Changing a nanobody against a bacterial HTH crp-type domain

The target is the HTH crp-type domain-containing protein from Bacteria.

Target sequence: MPTRGDKRLLSYFSECIKRTGSYEFDIPYNRQQLADYLNVERSALSNELSLMQRDGLIRYEKNHFAVTEQLG

Starting nanobody, the first running best: QVQLVESGGSLVQPGGSLRLSCAASGRTYIISTSGWFRQAPGKEREFVAAISWDDGSTNYADSAKGRFTLSRDNTKNTVYLQMNSLKPDDTAVYYCAALFLDLLTTKASKYHYWGQGTQVTVSS

Here is the predicted structure of the unmutated complex.
Amino acid sequence: MPTRGDKRLLSYFSECIKRTGSYEFDIPYNRQQLADYLNVERSALSNELSLMQRDGLIRYEKNHFAVTEQLG
Amino acid sequence: QVQLVESGGSLVQPGGSLRLSCAASGRTYIISTSGWFRQAPGKEREFVAAISWDDGSTNYADSAKGRFTLSRDNTKNTVYLQMNSLKPDDTAVYYCAALFLDLLTTKASKYHYWGQGTQVTVSS
């Protein structure tokens, strides 16, 4: 069960993938709009995205997102 | 970061049972799907089973259906693979894996976090 905005983000990504059939997708929101949609603080959203990218889970630019495959 | 540690691998006779555990630690809230893969000598790593942390739904490889049961304990951040009616073909290193997406995918390349593996040997 999602308990924080970070779980809402993970659920959102999962639904985007299910809807598009692709691990690479565009969303119809900028960062503030996405934060509003998920009902989270923009700074918390930005921090979570940065952590996920640093950890190699995703790559993103603007409204384009890709789930990173494990290398090796 | 998330760390996964498998345990429970052993030598057993055909027809025997084992229970594997995979304990998660660190930033465990990011895990939405956990799975098990296995790799026998000279073979490619193959999917065994996956479970959703949200609703407990499961996906089993054909080789596991009816013999293996995957379950989870959210309070311990641990998943279990109960293996019954073991056969020599089940001999492999079993790897726990985790994914931040709630998708029961069979593709190993989509799982981001991996344990070091636990050896299961089924021999008469």

Every structure and every binding outcome described here was computed, and none was measured.

1. The first variant carried Y111N, in CDR3. Incorporating it was predicted to reduce affinity, so the starting design remained the running best. Y111 made only a glancing contact with the target's Q70. The model could not place N111 dependably, so its new contacts are unknown. Asparagine is smaller and lacks the aromatic ring, which may be what was missed at this edge of the interface.

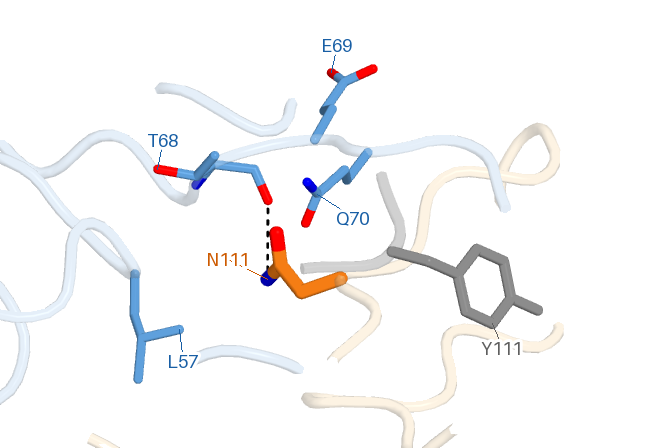
Close-up of Y111N beside target residues L57, T68, E69 and Q70, with the old side chain in gray, the new one in orange and the target in blue. In every panel, a dashed line is a polar contact in that particular model; the text counts only contacts that most of the models share.

2. Next came L101R and L103E together, both in CDR3. In comparison to the running best, the binder carrying them showed a large predicted loss of affinity, and neither was kept. L101 had packed against the target's F13, I17, Y23 and V67, and L103 against I17, K18 and Y23. No reliable pose came back for the pair. Placing two charges where leucines had met a mostly greasy surface probably cost a good deal, though the shares of the two changes can't be separated.

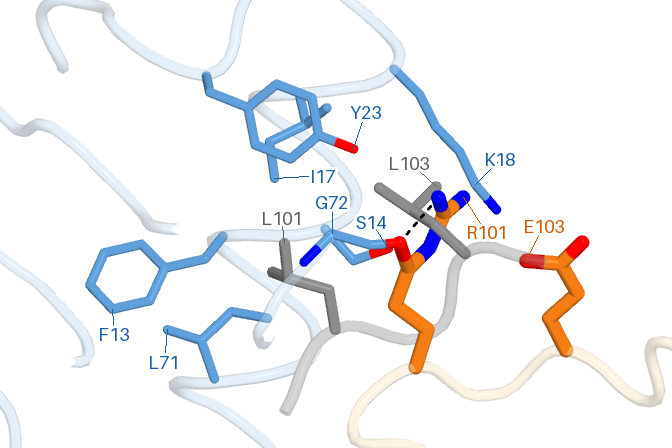
Close-up of L101R and L103E with target residues F13, S14, I17, K18, Y23, L71 and G72.

3. The third variant tested H112Y, near the end of CDR3. If H112Y had gone ahead, the running best would have been the better binder of the target by prediction, so H112 stayed. This histidine packed on the target's L57. Tyrosine can also pack on leucine, but it is larger, and the space here may not suit the extra bulk. The model gave no trustworthy placement to check that against.

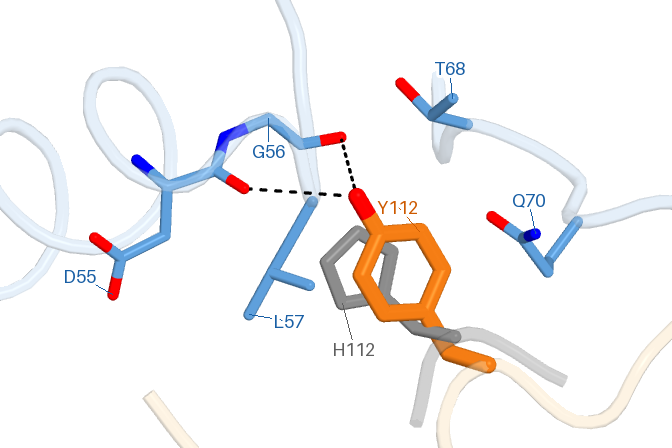
Close-up of H112Y with target residues D55, G56, L57, T68 and Q70.

4. F100Y altered the CDR3 phenylalanine that packed among the target's L10, M52, L57, I58 and V67. Predicted annotation for F100Y: affinity-reducing. The running best was unchanged. Tyrosine keeps the aromatic ring but adds a polar hydroxyl, which is probably unwelcome among so many greasy side chains. The new residue's position was too uncertain to describe.

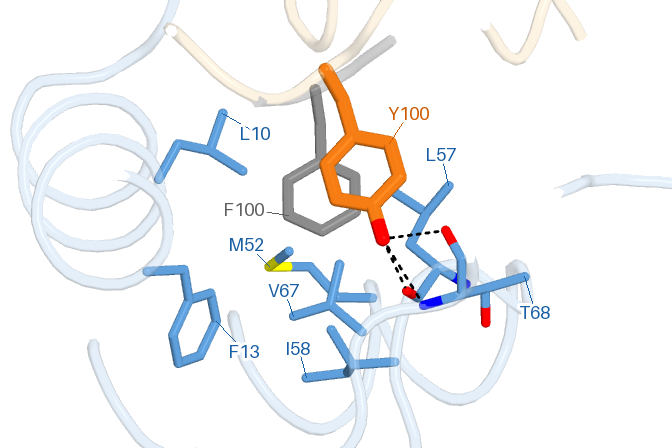
Close-up of F100Y with target residues L10, F13, M52, L57, I58, V67 and T68.

5. Here D54Y, in CDR2, was combined with H112Y. On this prediction, the pair would make binding weaker, and the running best held. D54 had no lasting contact with the target, while H112 packed on L57. H112Y had already been predicted to weaken binding by itself, so its bulk may again be to blame. D54Y brought no visible rescue, and without a dependable pose its own effect stays open.

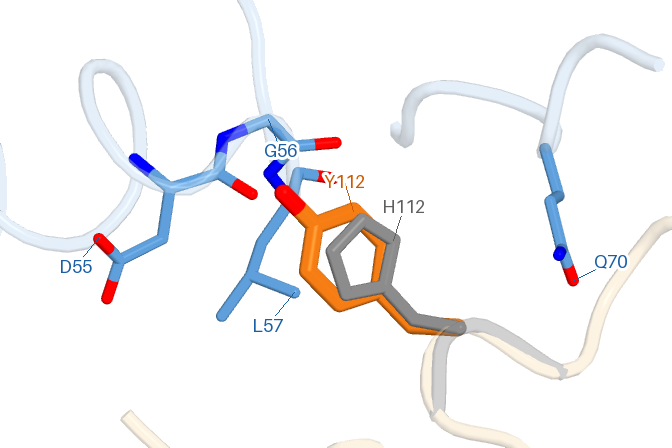
Close-up of H112Y, with the variant laid onto the earlier design's pose, and target residues D55, G56, L57 and Q70.

6. K110I replaced a CDR3 lysine that packed on the target's Y23 and E69 and formed a salt bridge with E69. Incorporating K110I was predicted to boost affinity, and it became the running best. I110 still packed on both target residues but could no longer pair with the acid. The binder's K107 took up a salt bridge with E69 instead, which may have covered the loss of charge pairing at 110.

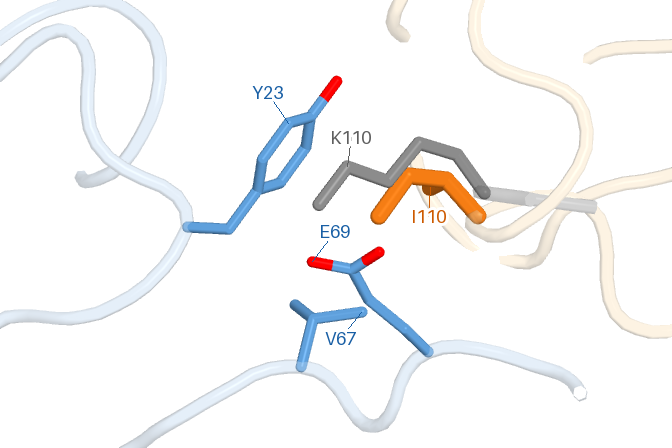
Close-up of K110I with target residues Y23, V67 and E69.

7. S32P, in CDR1, and S109R, in CDR3, were then added to the K110I design. In comparison to the running best, the binder carrying both showed a predicted loss of affinity, so neither went forward. S32 had only brushed the target's K7, and P32 lost even that. R109 kept the backbone pairing with Q70 and packed on it, but the hydrogen bond from S109 to E69 was gone. That lost bond may have contributed, as may I30 losing its packing on L10 and L57. The two changes can't be told apart.

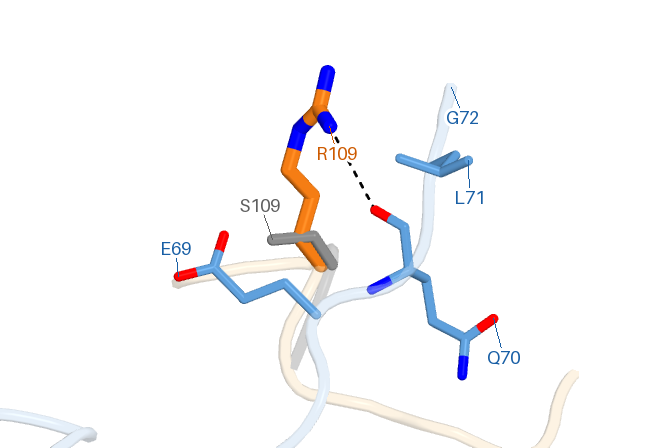
Close-up of S109R with target residues E69, Q70, L71 and G72.

8. This variant joined F100A to I110K, which restored the original lysine. If the pair had gone ahead, the running best would have been by far the better binder of the target, according to the prediction. It stayed in place. F100 was packing on the target's M52, L57, I58 and V67, and alanine is far too small to fill that space, a likely reason for the large drop. I110K also undid a change predicted to help. Neither new residue was placed with confidence.

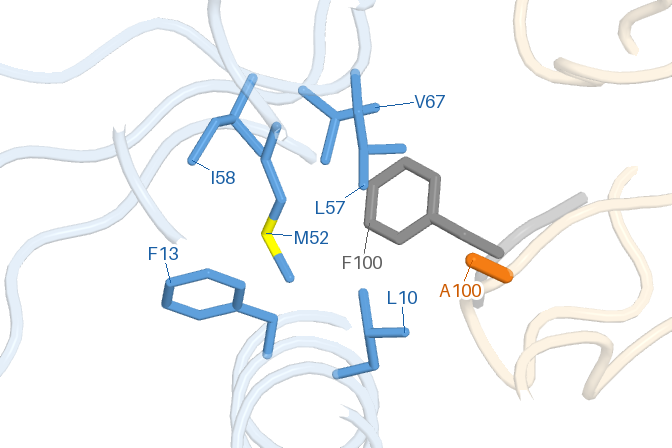
Close-up of F100A with target residues L10, F13, M52, L57, I58 and V67.

9. I31L, in CDR1, and T105V, in CDR3, came as a pair. Predicted annotation for the pair: affinity-neutral. They were not carried forward. Residue 31 made slight contact with the target's K7 before and after. T105 gave up a hydrogen bond to Y23, and V105 only grazed that residue. Both swaps are modest in size, which may be why little changed, although opposing effects could also have cancelled.

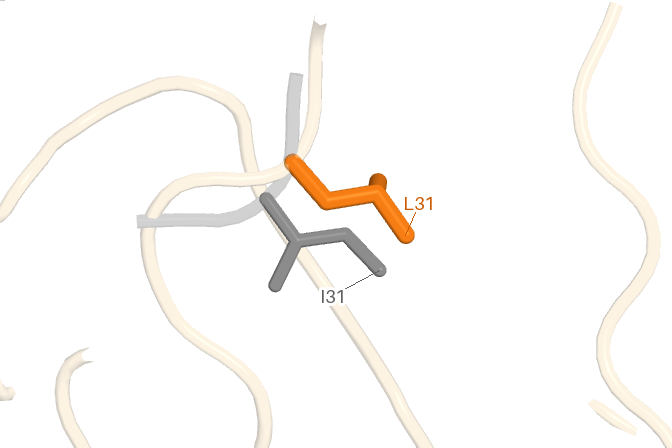
Close-up of I31L, with no target residue close enough to be drawn.

10. D102E and S109Y both fell in CDR3. On this prediction, the two together would make binding much weaker, and the running best survived. D102 had used its backbone to hydrogen-bond with the target's S14 and K18. S109 had hydrogen-bonded to E69 and paired backbone to backbone with Q70. The far larger tyrosine may have crowded this close-fitting spot, but the model offered no firm pose, and the part played by D102E is unknown.

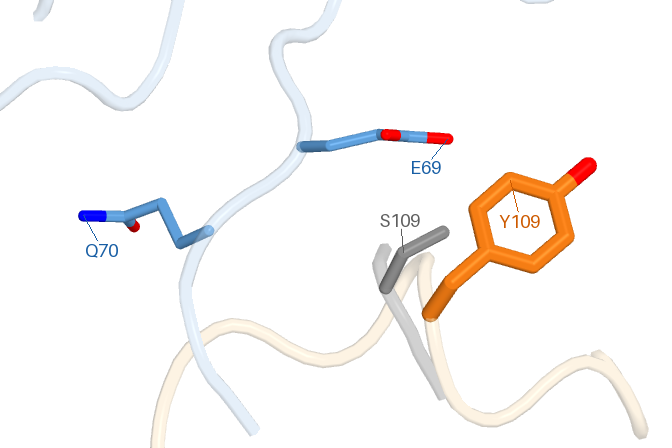
Close-up of S109Y with target residues E69 and Q70.

11. S32L, in CDR1, was paired with I110R, in CDR3. Incorporating both was predicted to boost affinity, and the double variant became the running best. L32 packed on the target's K7 and L10, where serine had barely reached K7. R110 kept the packing on Y23 and E69 and added a salt bridge with E69. A longer greasy side chain at 32 and a positive charge beside an acid are both plausible helps, but this variant can't say which mattered more.

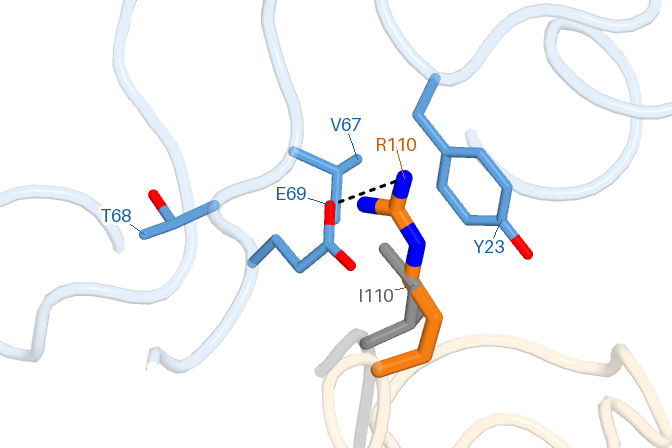
Close-up of I110R with target residues Y23, V67, T68 and E69.

12. Y29V, in CDR1, and Y111W, in CDR3, were tried together. In comparison to the running best, the binder carrying them showed a large predicted loss of affinity, and both were dropped. Y29 had packed on the target's D6 and hydrogen-bonded to E48. Valine has no polar group to replace that bond, and it only skimmed D6. W111 touched E69 lightly, where Y111 had lightly touched Q70. The lost bond is a reasonable suspect, but Y111W was not tested separately.

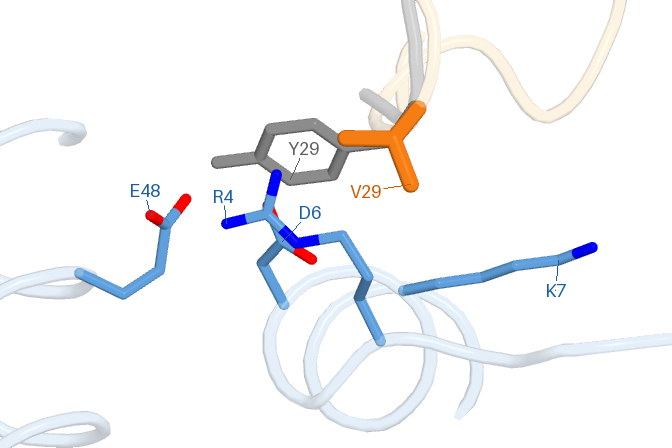
Close-up of Y29V with target residues R4, D6, K7 and E48.

13. T105V returned, this time with H112N, both in CDR3. If the pair went ahead, the running best would be outperformed as a binder of the target, by prediction, and the pair was carried forward. V105 grazed the target's Y23 much as T105 had. N112 kept the packing on L57 but lost the packing on Q70 and the side chain's hydrogen bond to the backbone of T68. The listed contacts therefore don't explain the gain, nor do they say which change produced it.

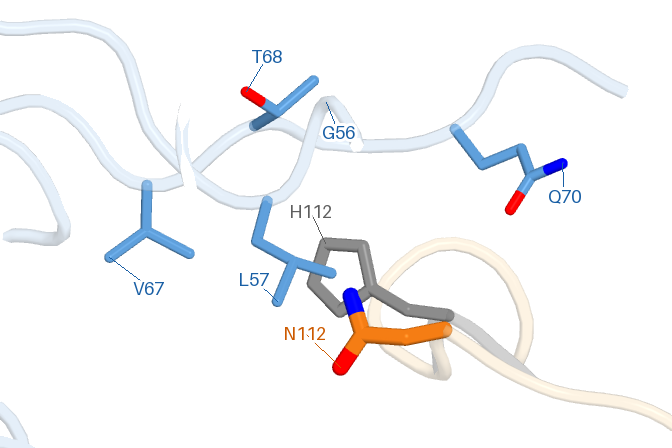
Close-up of H112N with target residues G56, L57, V67, T68 and Q70.

14. N112D changed the same CDR3 position again, now alone. Predicted annotation for N112D: strongly affinity-reducing. N112 stayed. D112 still packed on the target's L57, and its backbone even gained a hydrogen bond to Q70, so the contacts alone would not suggest a drop. Asparagine and aspartate are nearly the same size, which leaves the new negative charge as the likeliest cost.

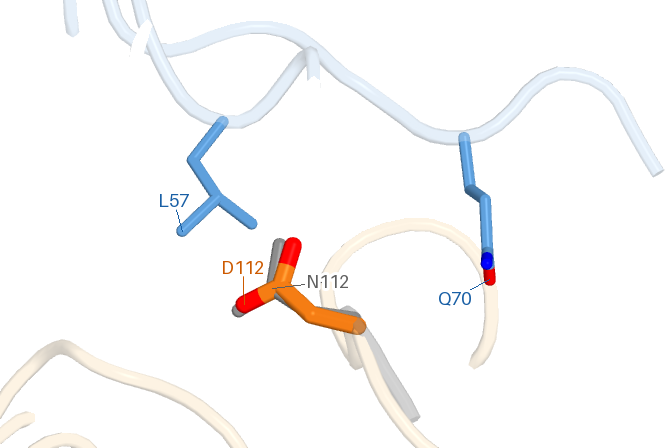
Close-up of N112D with target residues L57 and Q70.

15. R27D, in CDR1, was combined with F100Y, in CDR3. On this prediction, the pair would make binding much weaker, and the running best remained. R27 had formed salt bridges with the target's E48 and D55 and packed on L51, while D27 held no steady contact. Y100 kept L10 and L57 and hydrogen-bonded to the backbone of T68, but lost M52, I58 and V67. The whole pose shifted too. Reversing the charge opposite two acids probably hurt, although F100Y had also been predicted to weaken the starting design.

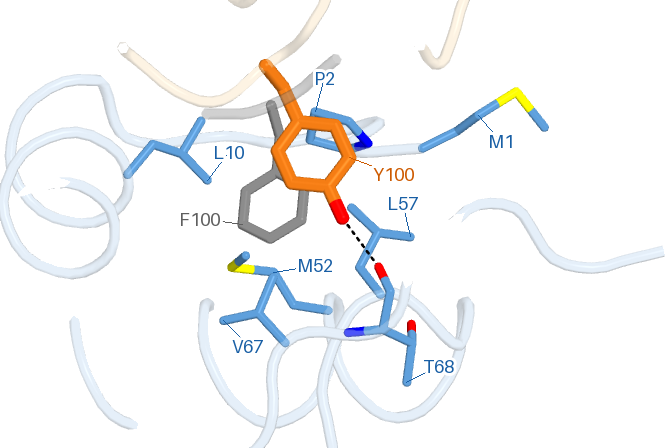
Close-up of F100Y with target residues M1, P2, L10, M52, L57, V67 and T68.

16. Y29F, in CDR1, and L101G, in CDR3, were made together. Incorporating both was predicted to reduce affinity greatly, so neither was kept. Y29 had packed on the target's R4 and D6 and hydrogen-bonded to E48. L101 had packed on F13, I17 and Y23. Phenylalanine lacks the hydroxyl and glycine has no side chain to pack, so each change removed something useful. Their separate costs are unknown, and the pose was unreliable.

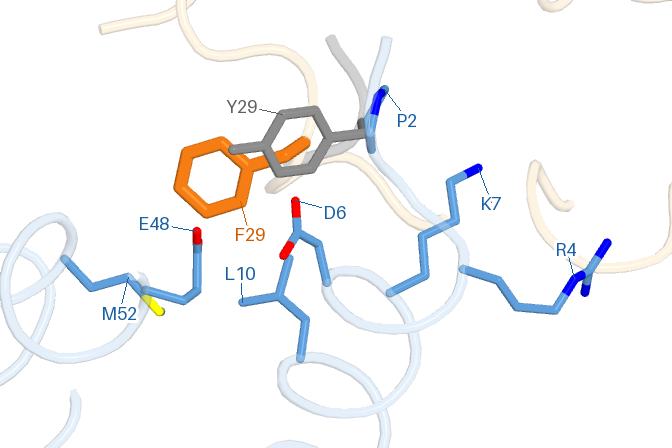
Close-up of Y29F with target residues P2, R4, D6, K7, L10, E48 and M52.

17. L32S, in CDR1, restored the original serine, alongside L99S in CDR3. In comparison to the running best, the binder carrying both showed a predicted loss of affinity, and L32 and L99 stayed. L32 had packed on the target's L10, while S32 only brushed K7 and L10. Serine is small and polar, so it is a poor substitute for that greasy contact. L99 touched nothing on the target steadily before or after, so the contacts don't reveal what L99S did.

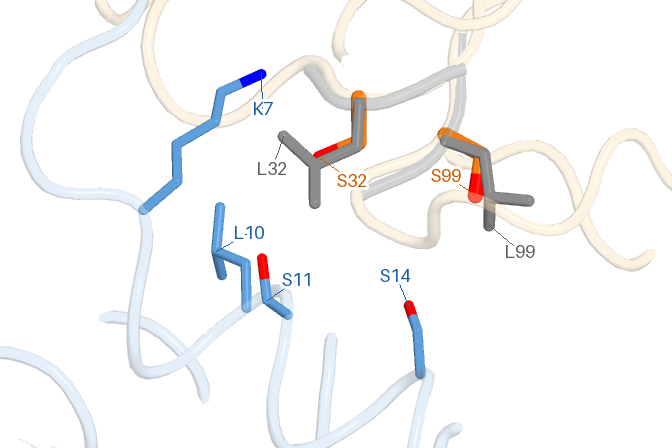
Close-up of L32S and L99S with target residues K7, L10, S11 and S14.

The overall best is the variant from paragraph 13. It differs from the starting design by S32L, T105V, K110R and H112N, and is predicted to bind far more strongly.

Final sequence: QVQLVESGGSLVQPGGSLRLSCAASGRTYIILTSGWFRQAPGKEREFVAAISWDDGSTNYADSAKGRFTLSRDNTKNTVYLQMNSLKPDDTAVYYCAALFLDLLVTKASRYNYWGQGTQVTVSS

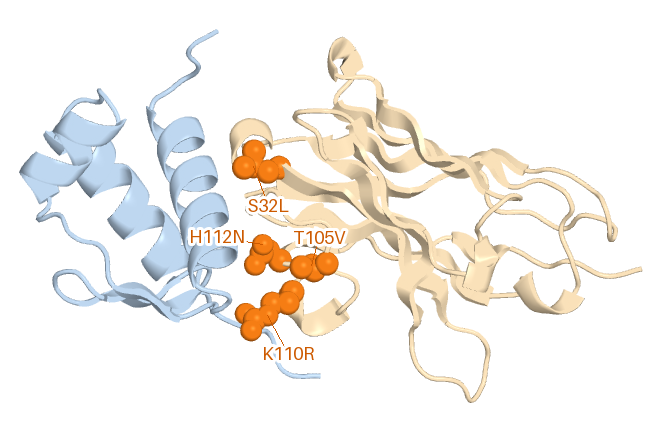
The whole final complex, with the target in pale blue, the binder in pale orange and the side chains that differ from the start as orange spheres.

What does this target seem to want from a binder? The predictions favor a greasy CDR3 core. F100 sits among the target's L10, M52, L57, I58 and V67, and should stay phenylalanine: tyrosine alone was predicted to be worse, and alanine did badly in company. L101 and L103 should stay greasy too, since charges at both, or glycine at 101 alongside Y29F, came with large predicted losses.

Around that core, polarity and charge need to match the target. R27 faces the acids E48 and D55, so a positive side chain makes sense and a negative one looks risky. Y29 offers both a ring and a hydroxyl near E48, and both replacements fared badly, though always beside another change. At 110, isoleucine was predicted to beat lysine, and arginine, which packs on Y23 and E69 and pairs with E69, was part of a further gain. Leucine at 32 looks better than serine, with the caution that each comparison included a second change.

Position 112, against L57, favors a small, neutral, polar asparagine. Avoid aspartate there, and probably bulky tyrosine. Keep S109 small, as arginine and tyrosine both appeared in weaker predicted pairs, and keep Y111 rather than asparagine. Valine at 105 seems tolerated, but its own contribution is unresolved.